Q: The target is a carboxypeptidase-like protein from Marinilabiliaceae, possibly a single domain of it: MKTFVLSIALVTFSFINTFAGTENPGEPAAVNTCISGIIIDQNTGEALTGVEVKLNGSETKTYTDFDGKFVFNQVKPGKYSVEANIISYQPIVRSVSVNPNELHALNLQLNNVGEE

The starting design is a 78-residue helical minibinder: DDRHRRLLRAYGRNLRLYELLLRKYESLQRQIQNSGDASDSDYEELESLQEQLENMERAIEKYERRFERERYRRRHSQ

The two are predicted to dock like this:
Amino acid sequence: MKTFVLSIALVTFSFINTFAGTENPGEPAAVNTCISGIIIDQNTGEALTGVEVKLNGSETKTYTDFDGKFVFNQVKPGKYSVEANIISYQPIVRSVSVNPNELHALNLQLNNVGEE
Amino acid sequence: DDRHRRLLRAYGRNLRLYELLLRKYESLQRQIQNSGDASDSDYEELESLQEQLENMERAIEKYERRFERERYRRRHSQ
């Protein structure tokens, strides 16, 4: 009676249960916030597009947009390092402490290393 | 206008950086082929470079679509 249809429902139910495993039972009401910023060339002041931005302490990365802007959403409070890297520029690492209900905006200035 | 010039400079910079990134990708790929003893970190770097290339291609494509819209608008406003 509970054959193929129930088996499919059990598989999806198992995925839902695994996904529904919220990681904050008993955790105080942590307010997630965001880390944002802009990345520019230090010498020219021009915004840098396509910079790989990693948030160390979370396996998250993103890339800067047309205006050199990046954002990490739904960041739990804590200490992180923001690492920015793009070819022909020296990588930079910036420490940030994420607090609840605060805006965390970074200005990162990268130096061109004169690659040929 | 000023916005158009800023877009052109950003587009040109992205093309230059894309070319450098592509050269690094191809150089690493040749190094892996020639060495015959590639490490796991070499393959991880190659994958990272591919992701960066794909992201920059999307950015370049967005600039090009924006230029097509501006060319159409200018033609219709004259």

What is the site like?

A: The target's strands supply Thr49, Gly50, Glu52, Lys54, Lys61 and Tyr63, among others. Its loops add acidic Glu46 and Asp67 and hydrophobic Leu48, Phe66, Ile86 and Ile87. All structures and effects on binding here are computed, not measured. Each trial edits the parent, the best binder so far.

Q: The start has no reliable pose, so no contacts to consult. Do Lys24Glu in helix 1 and Gln52Lys in helix 2 help or hurt?

A: They hurt predicted binding and are dropped. With still no reliable pose, contacts cannot say why.

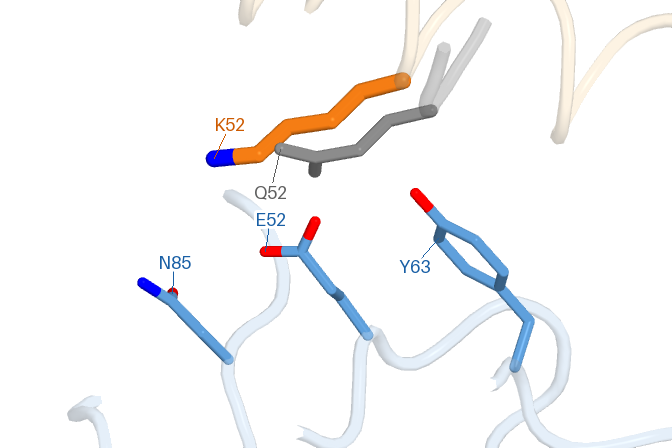
Gln52Lys near target Glu52, Tyr63 and Asn85, with the old side chain gray, the new one orange and target residues blue. Each close-up shows one of several predicted models, with close polar atoms joined by dashes; only those that persist from model to model count as bonds in the text.

Q: Do Asn14Gln in helix 1 and Glu51Asp in helix 2, also without known contacts, weaken or strengthen the grip?

A: They strengthen it in the model, and both are kept. A pose emerges: Gln14 rests on target Thr49 and hydrogen-bonds to its backbone, while Asp51 forms a salt bridge with target Lys61. Either change in side-chain length could be responsible.

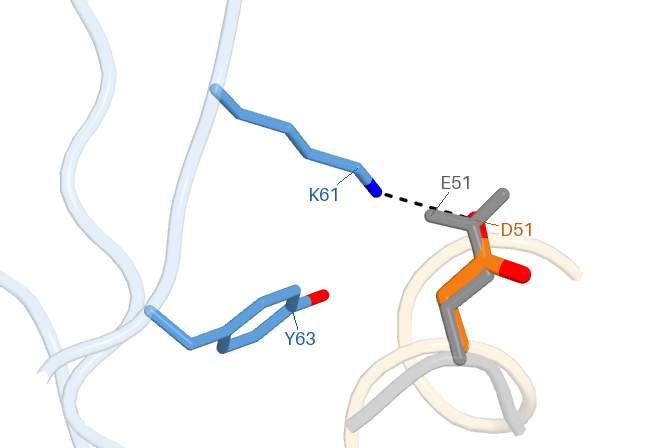
Glu51Asp beside target Lys61 and Tyr63.

Q: Binder Arg9, in helix 1, has a salt bridge to target Glu46. Is Arg9Pro bad news?

A: Yes, predicted binding suffers, so Arg9 stays. The pose becomes uncertain, probably because proline both removes the charge and disrupts helical hydrogen bonding.

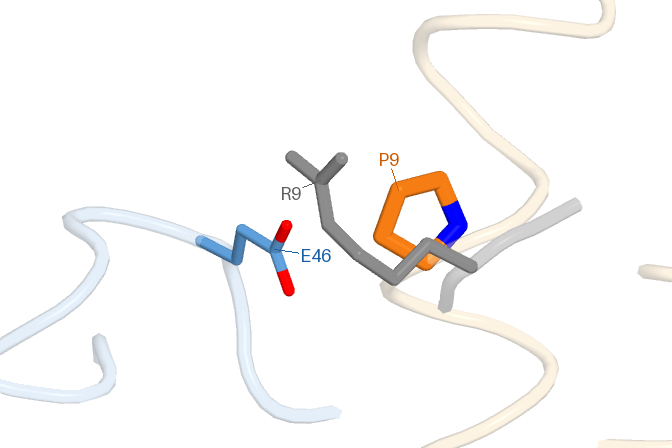
Arg9Pro overlaid on the parent's pose, near target Glu46.

Q: Binder Arg13, in helix 1, pairs with target Glu46, hydrogen-bonds to the Ala47 backbone and leans on Leu48. Binder Asp51 pairs with target Lys61. Which way does affinity move with Arg13Met and Asp51Gln?

A: Sharply downward, as predicted, and the pair is discarded. No dependable pose remains. Neutral side chains forfeit both salt bridges, though the two losses cannot be weighed separately.

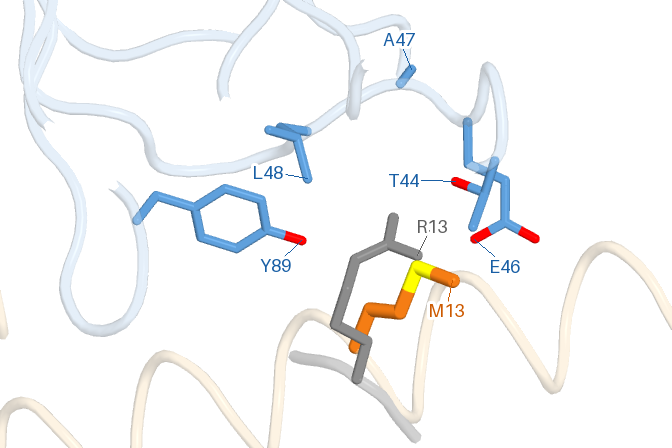
Arg13Met overlaid on the parent's pose, near target Glu46, Ala47 and Leu48.

Q: Binder Arg9 pairs with target Glu46, and binder Arg66, in helix 2, lies against target Phe66. Is Arg9Asn with Arg66Gln better, worse or the same?

A: Much worse by prediction, with no clear docking, so the parent stands. Short, neutral asparagine cannot keep the salt bridge, though Arg66Gln may also contribute.

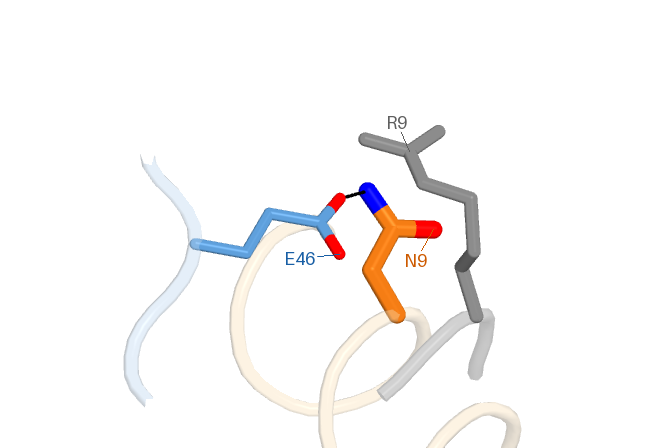
Arg9Asn near target Glu46.

Q: Binder Leu20 and Leu21, in helix 1, both touch target Ile87. With Leu20Gln and Leu21Lys, is binding tightened or loosened?

A: Greatly loosened in the model, and the leucines stay. The binder no longer settles anywhere, perhaps because polar side chains cover isoleucine poorly.

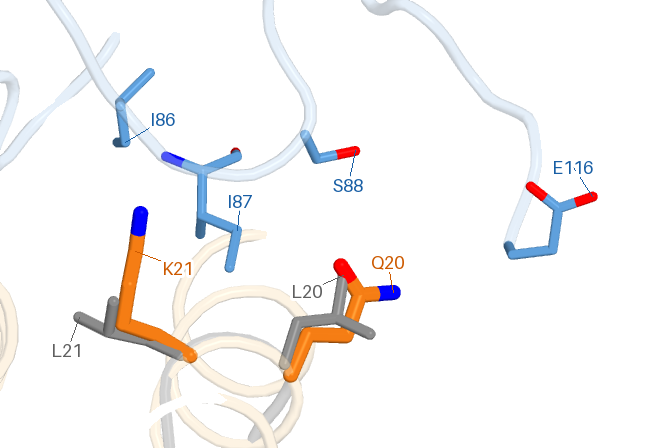
Leu20Gln and Leu21Lys overlaid on the parent's pose, near target Ile86, Ile87 and Ser88.

Q: In helix 2, Ser48 grazes target Glu52 and Ala59 grazes target Thr49. How do Ser48Asp and Ala59Met rate?

A: They help predicted binding and join the parent. Asp48 bridges to target Lys54 and Lys61, despite the like charge of target Glu52 nearby. Met59 reaches across target Thr49, Asp65 and Phe66. Other contacts rearrange too, including a new hydrogen bond from binder Gln52 to target Glu52. Both charge pairing and fuller packing plausibly contribute.

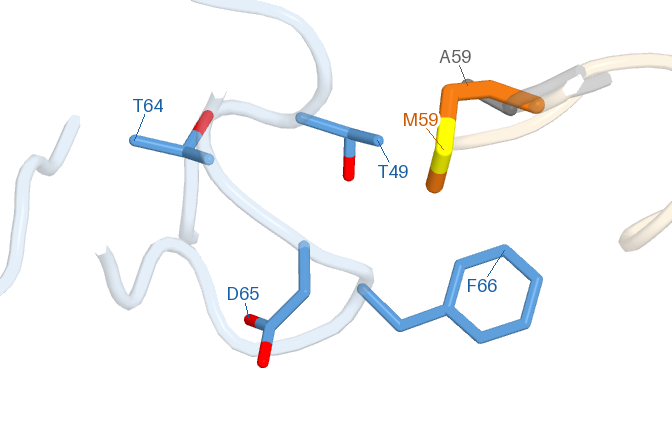
Ala59Met among target Thr49, Thr64, Asp65 and Phe66.

Q: Binder Gln14 sits on target Thr49, hydrogen-bonded to its backbone. Does Gln14His weaken or strengthen the grip?

A: It severely weakens the modelled grip and is dropped. The pose is no longer trustworthy, suggesting that a rigid ring fits badly here.

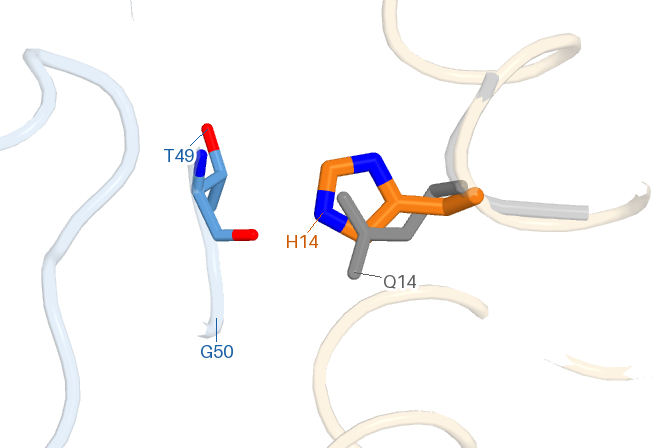
Gln14His beside target Thr49 and Gly50.

Q: In helix 2, binder Tyr63 hydrogen-bonds to target Thr49, and both it and binder Arg66 contact target Phe66. Are Tyr63Phe and Arg66Met bad news?

A: No, predicted binding rises, and both carry forward. Phe63 packs against target Thr49 and Phe66, while Met66 only brushes that ring. The hydroxyl appears dispensable, and this patch may prefer nonpolar neighbours, but neither edit is tested alone.

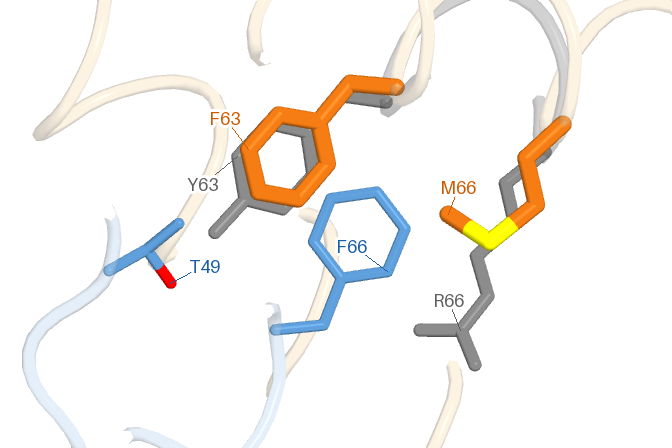
Tyr63Phe and Arg66Met near target Thr49 and Phe66.

Q: Binder Leu20 now just skims target Ile87 and Ser88. Binder Asp48 pairs with target Lys54 and Lys61, close to Glu52. Where does affinity go with Leu20Lys and Asp48Asn?

A: Downward, the prediction says, so neither is kept. The pose shifts, and Lys20 hydrogen-bonds to target Ser88, but Asn48 only grazes target Glu52. The lost salt bridges may outweigh both the new bond and the relief from repulsion.

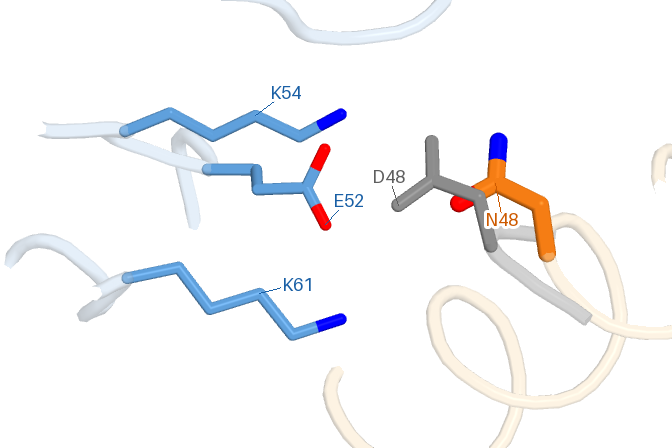
Asp48Asn near target Glu52, Lys54 and Lys61.

Q: Binder Met59 covers target Thr49, Asp65 and Phe66. Is Met59His better or worse than the parent?

A: Far worse in the model, so methionine stays. His59 touches target Thr49 and Gly50 and hydrogen-bonds to the Thr64 backbone, but leaves Asp65 and Phe66. Binder Asp48 also loses target Lys61. A shorter, polar ring seems a poor substitute for flexible hydrophobic reach.

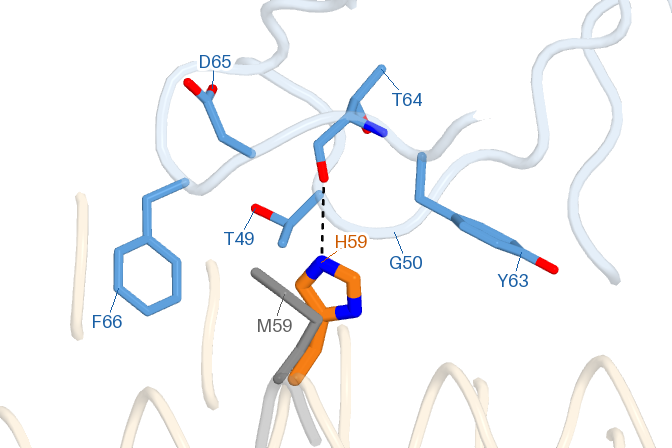
Met59His among target Thr49, Gly50, Thr64, Asp65 and Phe66.

Q: Binder Gln52 lies against target Glu52. Does Gln52Ala tighten or loosen binding?

A: It loosens predicted binding greatly and is discarded. Ala52 makes no lasting contact, and binder Asp48 moves away from target Glu52 and loses its bridge to Lys54. Glutamine may help seat this stretch of helix.

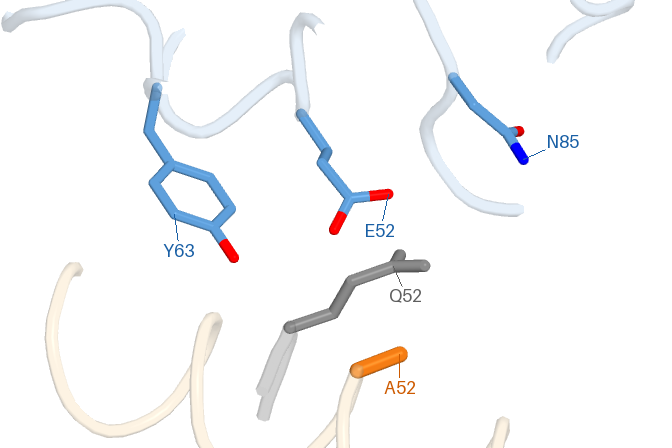
Gln52Ala near target Glu52, Tyr63 and Asn85.

Q: Back to binder Met59, over target Thr49, Asp65 and Phe66. Does Met59Arg help or hurt?

A: It hurts predicted binding badly, leaving no credible pose, and is dropped. Arginine has the length, but its charged tip presumably suits this spot poorly, even with target Asp65 nearby.

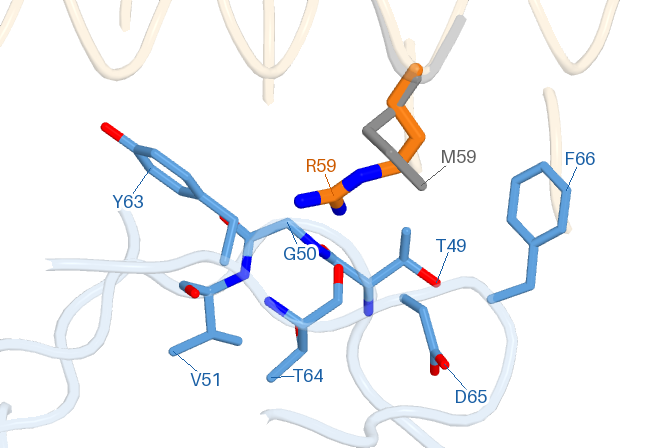
Met59Arg overlaid on the parent's pose, near target Thr49, Asp65 and Phe66.

Q: Binder Arg9 touches and pairs with target Glu46, and Met56, in helix 2, contacts target Ile86. What do Arg9Glu and Met56Ile do to the grip?

A: They weaken the computed grip greatly, and the parent stands. The pose is unresolved. Glu9 would likely repel target Glu46, and branched isoleucine may fit differently from methionine, so the cause could be shared.

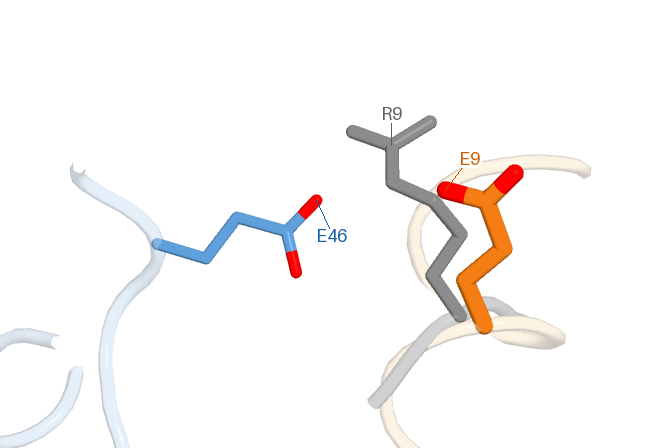
Arg9Glu overlaid on the parent's pose, near target Glu46.

Q: Binder Gln14 still has its packing and backbone hydrogen bond at target Thr49. Is Gln14Leu bad news?

A: No, predicted binding rises, and leucine is kept. Leu14 packs on target Thr49 without the hydrogen bond. Binder Leu20 regains target Ile87, while binder Phe63 leaves target Thr49. Given the histidine result, shape and nonpolar packing seem to matter more here than hydrogen bonding.

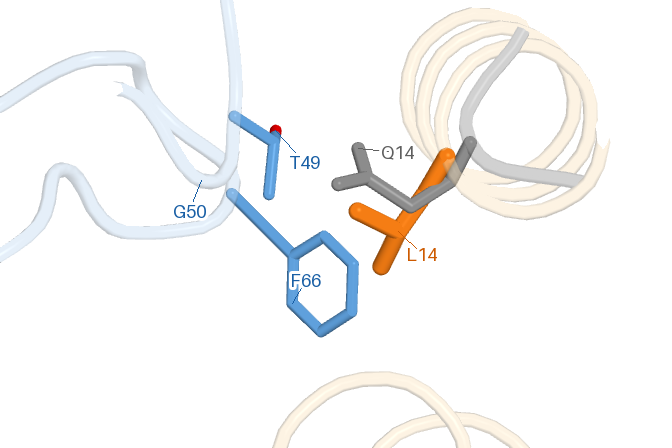
Gln14Leu near target Thr49, Gly50 and Phe66.

Q: Binder Leu17, in helix 1, rests on target Ile86 and Ile87, and binder Met56 on target Ile86. Is Leu17Phe with Met56Leu better, worse or the same?

A: Worse by prediction, so both are dropped. Phe17 adds target Tyr89 to its contacts, but Leu56 leaves target Ile86 and only skims Gly50. That loss may outweigh the gain, or the larger ring may be awkward.

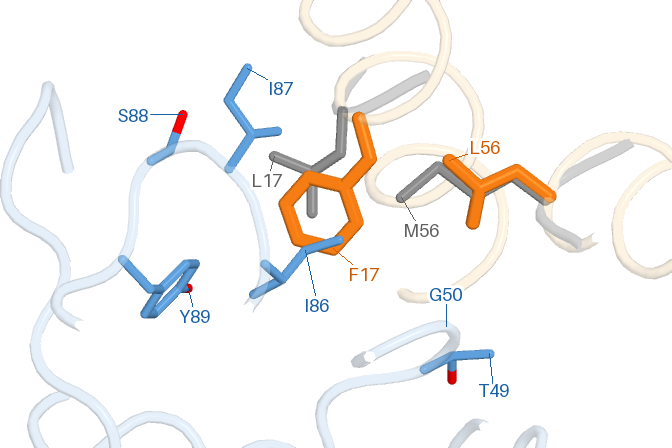
Leu17Phe and Met56Leu near target Gly50, Ile86, Ile87 and Tyr89.

Q: Binder Glu44 and Glu54, in helix 2, have no persistent target contact. Do Glu44Gln and Glu54Ala tighten or loosen binding?

A: They loosen it in the model and are not kept. Neither new residue engages the target, so contacts do not explain the result.

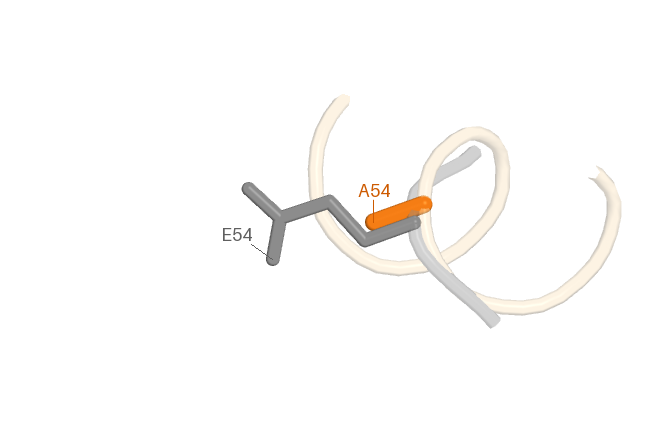
Glu54Ala, with no target residue close enough to draw.

Q: Which design is best overall?

A: The one combining Asn14Leu, Ser48Asp, Glu51Asp, Ala59Met, Tyr63Phe and Arg66Met. It is predicted to bind far better than the start, with a confidently modelled interface: DDRHRRLLRAYGRLLRLYELLLRKYESLQRQIQNSGDASDSDYEELEDLQDQLENMERMIEKFERMFERERYRRRHSQ

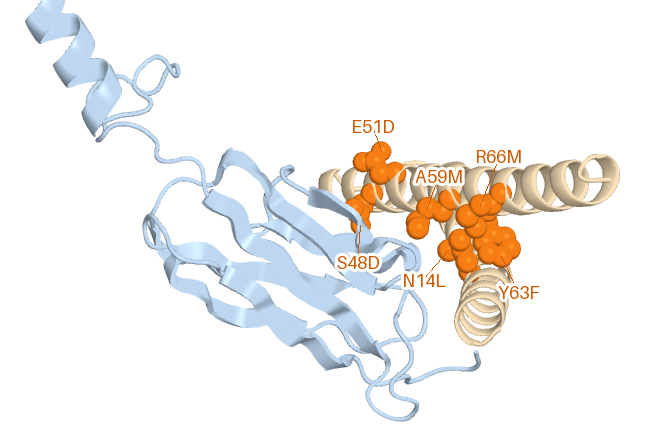
The final complex, with the target pale blue, the binder pale orange and side chains that differ from the start as orange spheres.

Q: What does this target want from a binder?

A: The predictions favor a nonpolar centre flanked by matched charges. In the centre, binder Leu14 and Met59 cover target Thr49, and binder Leu7, Met59 and Phe63 meet target Phe66. Binder Leu17, Leu20, Leu21 and Met56 cover the target's Ile86 and Ile87 loop.

On one flank, the models favor arginines at binder positions 9 and 13 for target Glu46, with binder Arg3 pairing with target Asp67. On the other, they favor aspartates at binder positions 48 and 51 for the target's Lys54 and Lys61, and glutamine at binder position 52 against target Glu52.

In the binder, they disfavor proline at 9, histidine at 14, histidine or arginine at 59, and alanine at 52. Paired edits also argue, less conclusively, against removing the salt-bridging charges, making 20 and 21 polar, or replacing Met56.